Mutating a nanobody against a Bacillales Rrf2 family transcriptional regulator

The site on this Rrf2 family transcriptional regulator from Bacillales poses a problem of mixed chemistry. Its helices and loops place acidic, small polar and hydrophobic side chains close together, so a binder has to cover nonpolar surface while compensating any polar group that it takes out of water.

Target sequence: MNSNFTIAVHSLVYLAYLPGHMASSEAIAHNVATNPARIRKVMSILRNSGFLKTKEGIRGGYMLGEDPEKITLGDVYEAIARGELQPNWQTGDPEQGCPVSSNTQSVMDYIFKEAEDTYASFLYQFTVASVLQKIKAGV

Starting nanobody: QLQLVESGGGLVQAGGSMRLSCAASRNFDYYVVGWHRQAPGKQRELVAKIFAQRTSYADSVKGRFTISRDNTKNTVYLQMNSLKVEDTAVYYCAALDVRTDEEYWGQGTQVTVSS

This is the structural model for those sequences.
């Protein structure tokens, strides 16, 4: 599983936890336990996807661009991780007459596409806010 | 390189409807796709955008336009209802790769609304 997804979710939940919904890349990196350069890369994707804004100046940083109840884990998965569930399937020969050799990869590609759609669909049931609420409940 | 091809533009009477299509040359699951328009003598403006299940609209088109996506066809649509003369413009499809920050544009399609 892509660790960028885990970092993205953690970062968004941390921002939602903070009273002002804002933190520097250094503060986020400290909370996530990773380096600021890694955080800036992940935050760039989240900003491009509409989940974050930047604020310039001495009090600048990253802030939520959307209500935490409106950001699902499925949304985050689409932005940062979609496609990574697919195996790197390199078997068979599409030019062979044997239907197993020529068709197995395409059938398996279809099956894994369906599996990834199911996985993403499940993640749409959870929001950044719902994750934060579970944390606050002490589970 | 992502290629975008718009279609569906043309002439329509005020009050009518029209559907624009933006077909992508490959998978666009992690792209923000938007429709922009540029009326004569005006700056290009964002009309609608879609990413995954999330949509947004310019105030001037809310309730009249609907953006949608068919990932099986790598195509984004703009359904335009209750068209007004001020909707006359060249409409452009644009896609932003959220992971690389690269932006791609279609060639544009003319929409003309006559009274």
């Amino acid at each position: 599983m892509n660790s960028n997804f885990t970092i993205a979710v953690h970062s968004l939940v941390y921002l939602a936890y903070l009273p002002g919904h804002m933190a520097s890349s250094e503060a986020i990196a400290h909370n996530v336990a990773t380096n600021p350069a890694r955080i800036r890369k992940v935050m760039s994707i989240l900003r491009n996807s509409g989940f974050l804004k930047t604020k310039e100046g001495i009090r600048g940083g990253y802030m939520l661009g959307e209500d935490p109840e409106k950001i699902t884990l499925g949304d985050v998965y689409e932005a940062i991780a979609r496609g990574e569930l697919q195996p790197n399937w390199q078997t068979g020969d599409p030019e062979q007459g044997c239907p197993v050799s020529s068709n197995t990869q395409s059938v398996m590609d279809y099956i894994f596409k369906e599996a990834e759609d199911t996985y993403a669909s499940f993640l749409y049931q959870f929001t950044v806010a719902s994750v934060l609420q579970k944390i606050k409940a002490g589970v | 390189q992502l290629q975008l091809v718009e279609s569906g533009g043309g002439l329509v009477q005020a009050g009518g409807s029209m559907r624009l299509s933006c077909a992508a040359s490959r998978n666009f699951d992690y792209y923000v796709v938007g429709w922009h328009r540029q009326a004569p003598g005006k700056q290009r403006e964002l009309v609608a955008k879609i990413f995954a299940q999330r949509t947004s609209y310019a105030d001037s088109v809310k309730g009249r336009f609907t953006i949608s996506r068919d990932n099986t066809k790598n195509t984004v649509y703009l359904q335009m209802n209750s068209l007004k003369v001020e909707d006359t413009a060249v409409y452009y499809c644009a896609a932003l790769d959220v992971r690389t920050d690269e932006e791609y544009w279609g060639q544009g399609t003319q929409v003309t609304v006559s009274s």

All structures and outcomes described here are computed, and none has been measured. Residues are numbered sequentially along each chain, without an antibody numbering scheme. Each mutant is made from and compared with the working design, the best sequence up to that point. Both chains have a phenylalanine at position 51, and the target's is always called target F51.

1. F51W enlarges a binder CDR2 side chain that rests against target S49, E78 and A79. The mutation is predicted to weaken binding and is not kept. The mutant has no reliable pose, so its contacts cannot be read, but the indole may be too bulky for the space that the phenyl ring occupies.

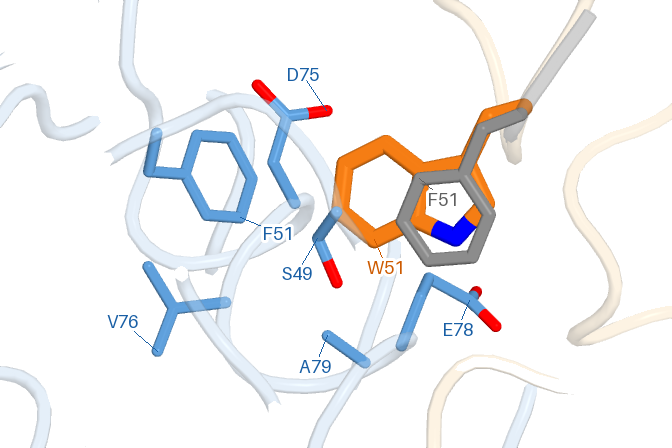
Binder F51W near target S49, F51, E78 and A79, with the old side chain in gray, the new one in orange and target residues in blue. Dashes in these pictures mark polar contacts in a single prediction; a bond that most other predictions lack is treated as absent in the text.

2. F51E replaces the same binder ring, which lies on target S49, E78 and A79, with a flexible acid. This mutant is expected to be a weaker binder, and the starting sequence remains the working design. Its placement on the target is uncertain. Glutamate probably sacrifices aromatic packing while bringing negative charge toward target E78.

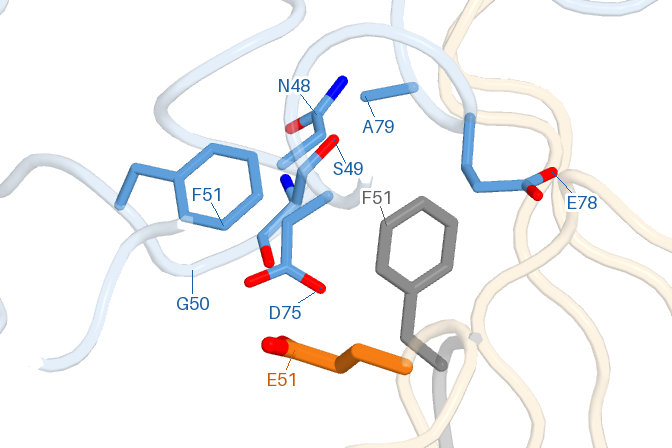
Binder F51E, laid onto the earlier design's pose, with target S49, F51, D75, E78 and A79.

3. V32N and T100S are made together. Binder V32 in CDR1 only grazes target N48, and T100 in CDR3 has no lasting contact. The pair is expected to enhance affinity and enters the working design. Binder N32 now hydrogen bonds to the backbone of target N48, while S100 stays unengaged. An amide can satisfy a backbone polar group as valine's side chain cannot, which is a plausible reason, although neither mutation is tested alone.

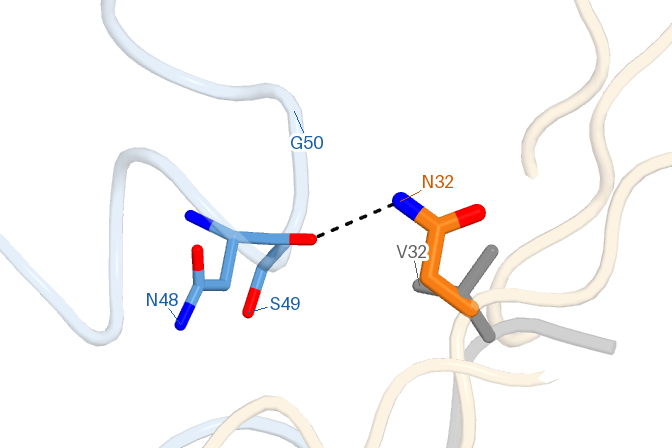
Binder V32N beside target N48, S49 and G50.

4. Q53R puts a positive charge at a binder CDR2 position where glutamine leans on target Y124. Binding is predicted to strengthen, so R53 is carried forward. The arginine keeps the contact with Y124 and adds a salt bridge to target D75. Its long chain and charged tip seem to suit a spot where an aromatic ring and an acid are neighbors.

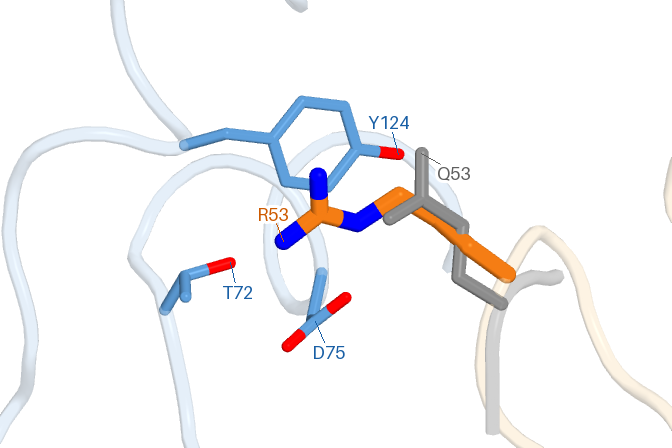
Binder Q53R with target T72, D75 and Y124.

5. Y30N and F51T exchange aromatic binder residues for small polar ones. Y30 in CDR1 lies against target R82, and binder F51 against target S49 and A79. The combination is expected to reduce affinity sharply and is dropped. No dependable pose emerges. Loss of the ring at position 51 is a likely cause, given the earlier mutants there, but Y30N may contribute.

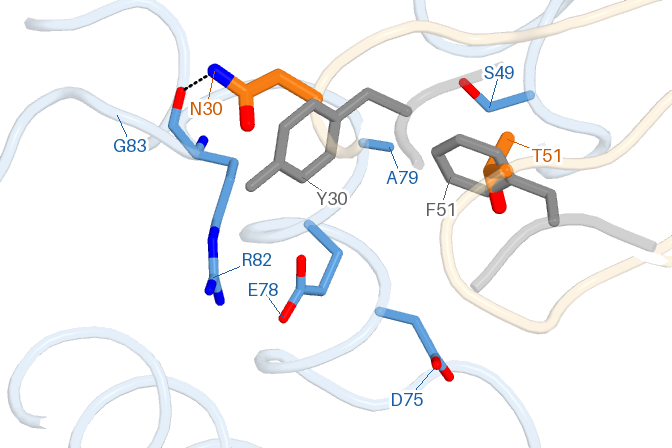
Binder F51T and Y30N with target S49, E78, A79 and R82.

6. D97N removes the charge from a binder CDR3 residue that just brushes target N48. Predicted affinity is essentially unchanged, and the working design keeps D97. The asparagine is equally peripheral, which suggests that charge matters little here. Elsewhere, binder Y30 gains a hydrogen bond to the backbone of target R82, with no evident benefit.

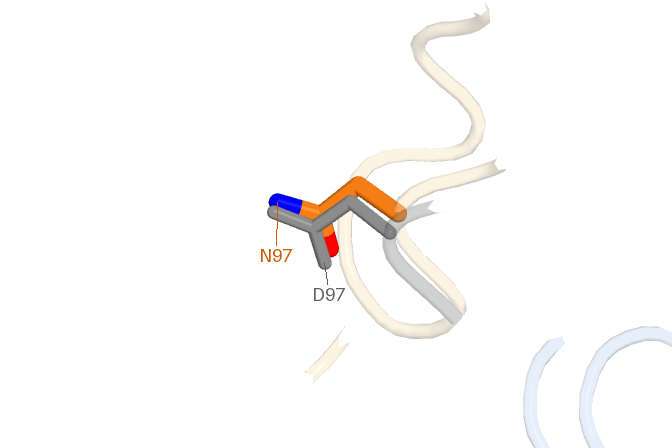
Binder D97N, with no target residue close enough to be drawn.

7. R54V shortens a binder CDR2 residue that contacts target F51 and D75, forms salt bridges with target E66 and D75, and hydrogen bonds to the backbone of target K70. The mutant is expected to be a stronger binder and becomes the working design. Valine gives up those polar bonds and sits against target F51, E66 and D75. Nearby, binder F51 reaches target F51, binder A52 meets target D75, and the backbone of binder R53 hydrogen bonds to D75, although binder R99 leaves target I45. The compact side chain probably lets CDR2 settle more closely, which may be worth more than salt bridges that compete with water.

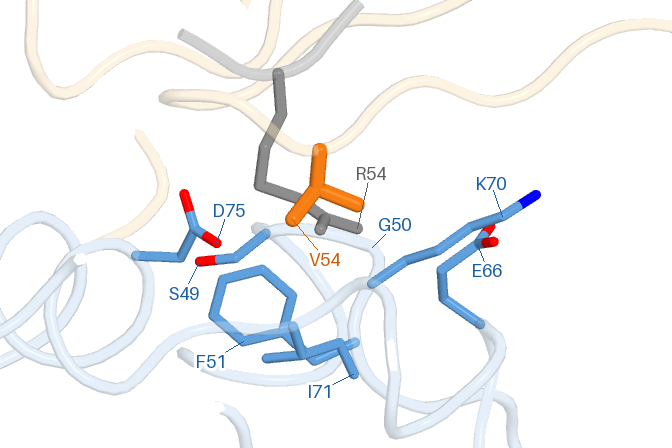
Binder R54V among target F51, E66, K70 and D75.

8. D97P introduces proline into the binder's CDR3, where aspartate makes only glancing contact with target N48. The mutation is predicted to weaken binding greatly and is discarded. Proline touches N48 just as lightly, while binder R99 regains target I45 and the backbone of binder S100 gains a hydrogen bond to N48. These contacts do not explain the loss. Proline's restricted backbone may strain the loop.

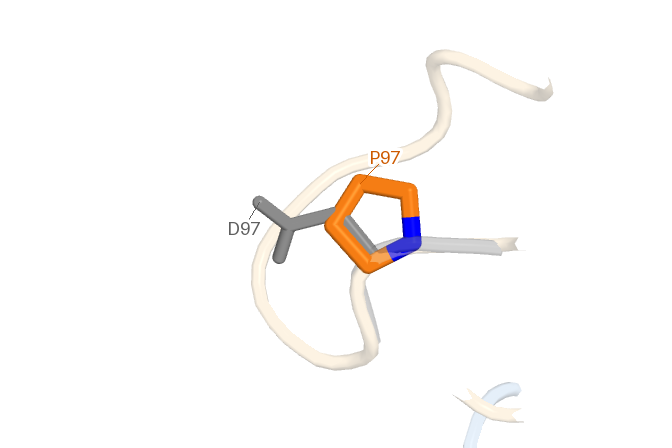
Binder D97P, with no target residue near enough to show.

9. F51V puts a small branched hydrocarbon in place of the binder ring, which now touches target S49, E78 and A79 as well as target F51. A much weaker binder is expected, and phenylalanine stays. The mutant cannot be placed with confidence. Hydrophobicity alone appears insufficient here, perhaps because valine lacks the reach and flat face of the ring.

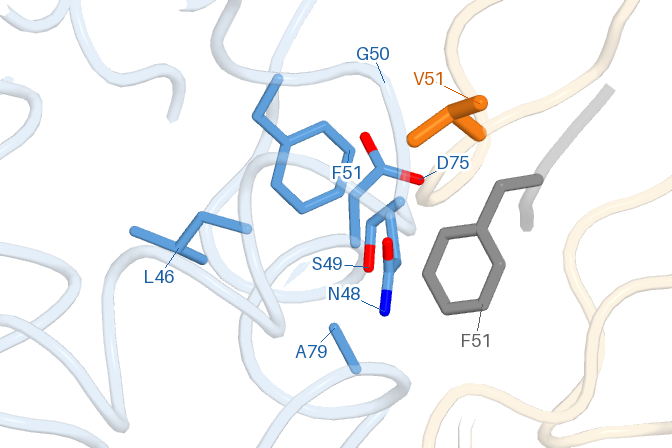
Binder F51V, laid onto the earlier design's pose, with target S49, G50, F51 and A79.

10. F28L, Y30T and D97N are combined. In the binder's CDR1, F28 has no persistent contact and Y30 now only skims target E78, while D97 in CDR3 grazes target N48. Together they are predicted to strengthen binding, and all three are carried forward. L28 and T30 make no steady contact and N97 remains marginal, so the interface offers no clear explanation. D97N was neutral alone in an earlier background, which hints at the CDR1 changes without establishing their role.

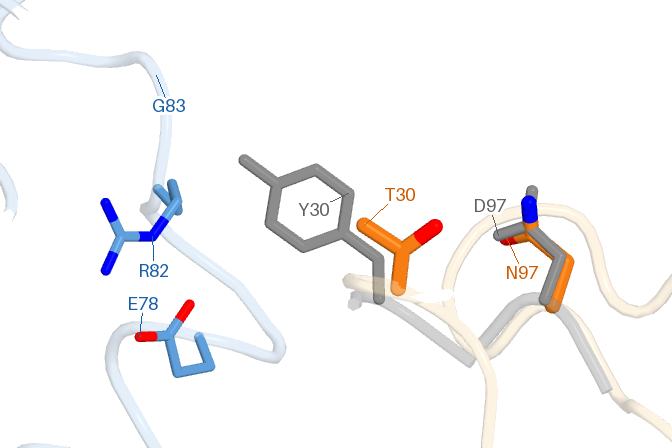
Binder Y30T and D97N with target E78, R82 and G83.

11. V98P alters a binder CDR3 residue that nestles against target I45, N48 and S49 and hydrogen bonds to N48 through its backbone. This is expected to reduce affinity substantially, so V98 is retained. Proline preserves the hydrogen bond and the packing on N48 and S49 but loses I45, which binder R99 picks up. The lost hydrophobic contact may matter, as may the constraint that proline imposes on the loop.

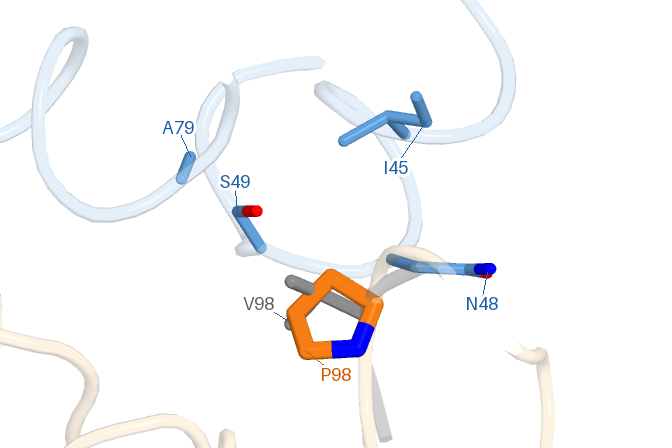
Binder V98P against target I45, N48, S49 and A79.

12. F51Y and L96I are made together. Binder F51 sits among target S49, E78, A79 and target F51, while binder L96 in CDR3 rests on target N48. The mutant is expected to be a far weaker binder and is set aside. It gives no trustworthy pose. The added hydroxyl may lack room or a partner, in keeping with the sensitivity of position 51, but the altered branching at position 96 could share the blame.

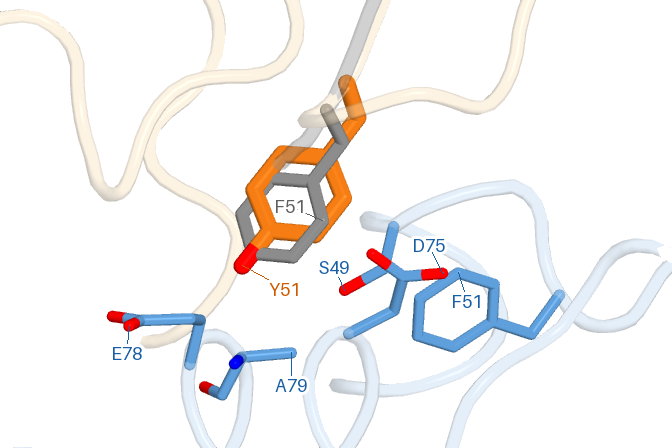
Binder F51Y with target S49, F51, D75, E78 and A79.

13. A52V adds bulk where the binder's CDR2 alanine fits against target D75 and E78. Binding is predicted to weaken, and alanine is kept. Valine touches target E78 and Y124 but no longer D75. The backbone hydrogen bond from binder R53 to D75 disappears, as does the contact of binder V98 with target I45. The larger side chain probably pushes CDR2 away from its close fit on the helix.

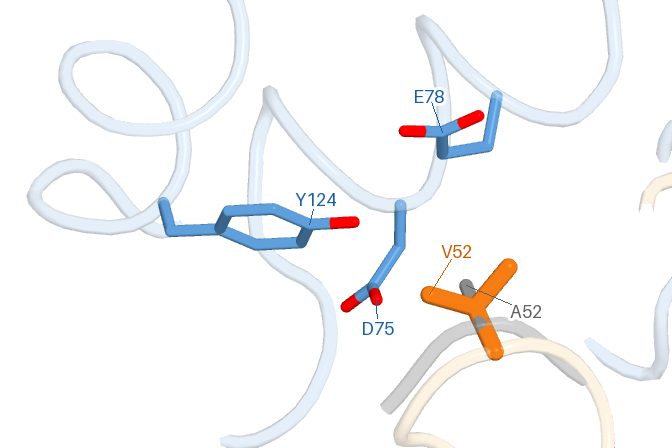
Binder A52V beside target D75, E78 and Y124.

14. N32T is paired with the reversion V54R. Binder N32 hydrogen bonds to the backbone of target N48, and binder V54 lies against target F51, E66 and D75. The pair is expected to reduce affinity and is not adopted. T32 preserves the hydrogen bond. R54 touches target F51 and recovers its salt bridge to target D75 and its bond to the target K70 backbone, but binder F51, A52 and R53 lose the contacts gained in mutant 7. That points to arginine as the likelier cause, without excluding an effect of N32T.

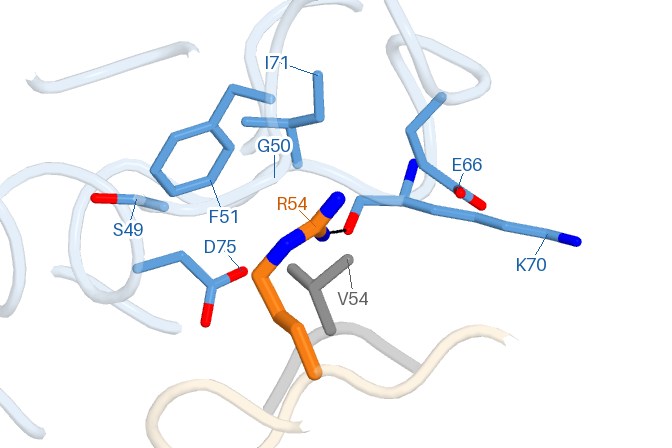
Binder V54R among target F51, E66, K70 and D75.

15. T55A trims a binder CDR2 residue that scarcely reaches target E66. No appreciable change in affinity is expected, and the working design keeps T55. Alanine makes the same faint contact, so the threonine hydroxyl seems to contribute little.

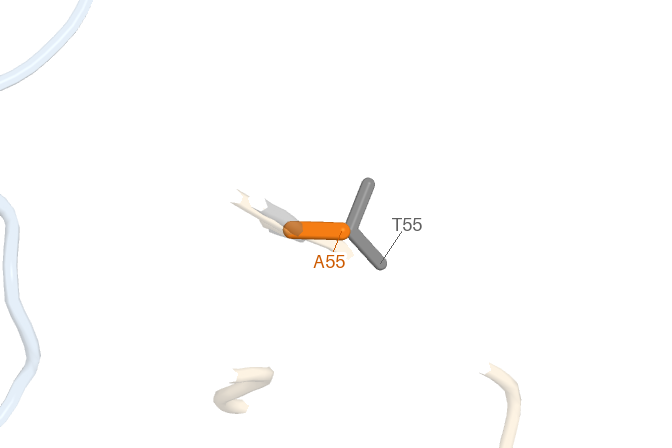
Binder T55A, with no target residue within drawing distance.

16. D29Y and V54R are combined. Binder D29 in CDR1 has no stable contact, while binder V54 rests on target F51, E66 and D75. The mutations are predicted to weaken binding, and neither is kept. Y29 does not engage the target. R54 contacts target F51 and D75 and forms a salt bridge with target E66, but binder F51, A52 and R53 again lose the contacts gained in mutant 7. The recurrence supports the idea that arginine disturbs the seating of CDR2, though D29Y is not tested separately.

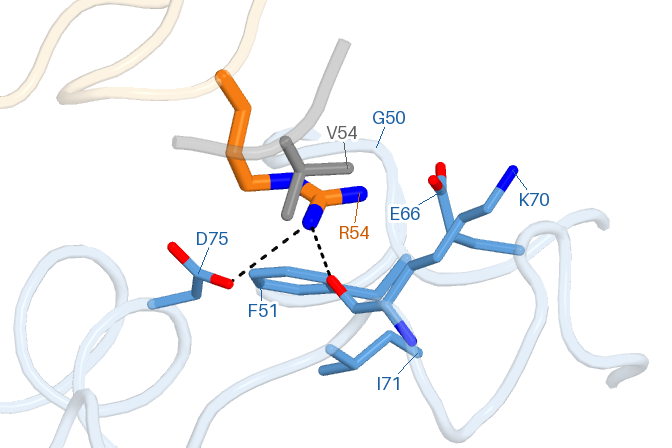
Binder V54R with target G50, F51, E66, I71 and D75.

17. A52Y and R99I change the binder's CDR2 and CDR3 at once. A52 sits against target D75 and E78, and R99 hydrogen bonds to the backbone of target E78 and A79. A large reduction in affinity is expected, and the working design stands. The pose is too uncertain to interpret. Tyrosine may crowd a position where even valine is unfavorable, and isoleucine's side chain cannot donate hydrogen bonds, so either mutation or both could be responsible.

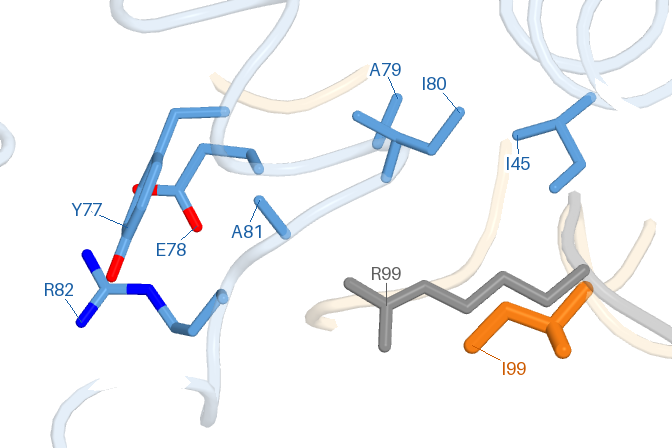
Binder R99I, laid onto the earlier design's pose, with target I45, E78, A79, I80 and R82.

18. T55V swaps a hydroxyl for a methyl group on the binder residue that lightly touches target E66. Binding is predicted to stay about the same, and the mutation is not carried forward. Valine also only brushes E66. Together with T55A, this suggests an edge position that tolerates different small side chains.

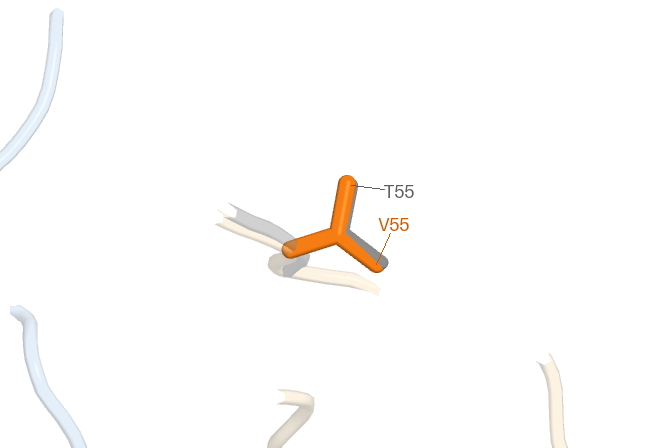
Binder T55V, with no target residue close enough to appear.

The best design overall is mutant 10, which carries F28L, Y30T, V32N, Q53R, R54V, D97N and T100S. It is expected to be a much stronger binder than the starting nanobody, and its interface is modelled with confidence.

Final nanobody: QLQLVESGGGLVQAGGSMRLSCAASRNLDTYNVGWHRQAPGKQRELVAKIFARVTSYADSVKGRFTISRDNTKNTVYLQMNSLKVEDTAVYYCAALNVRSDEEYWGQGTQVTVSS

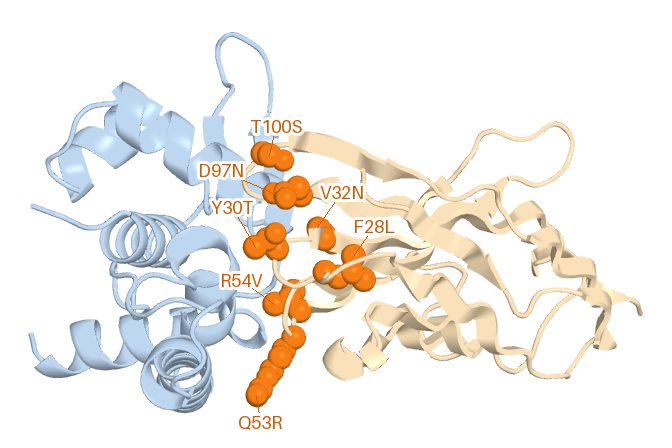
The whole final complex, with the target in pale blue, the binder in pale orange and the side chains that differ from the start as orange spheres.

The predictions favor a binder whose CDR2 lies close against the target helix bearing D75, E78 and A79. Phenylalanine is preferred at binder position 51, where it spans that helix, target S49 and target F51. Position 52 favors a side chain as small as alanine. Arginine is favored over glutamine at 53, where it rests on target Y124 and bonds to D75 through its backbone, although its initial salt bridge is not seen in the final interface. At 54, compact valine is preferred to arginine despite the acids nearby.

The rest of the modelled interface centers on target N48 and the target's backbone. Binder position 32 can bond to the N48 backbone with a small polar side chain, binder L96 packs against N48, and binder D101 hydrogen bonds to it. Binder V98 adds a backbone bond to N48 and hydrophobic contact with target I45, while binder R99 donates hydrogen bonds to the backbone of target E78 and A79. The preferences at 32, 96 and 99 are less certain because these positions change only alongside others, and D101 is never varied.

Position 55 accepts alanine or valine, and position 97 accepts aspartate or asparagine. The predictions argue against replacing binder F51, enlarging A52, placing proline at 97 or 98, and pursuing salt bridges from position 54 at the expense of the close fit of CDR2.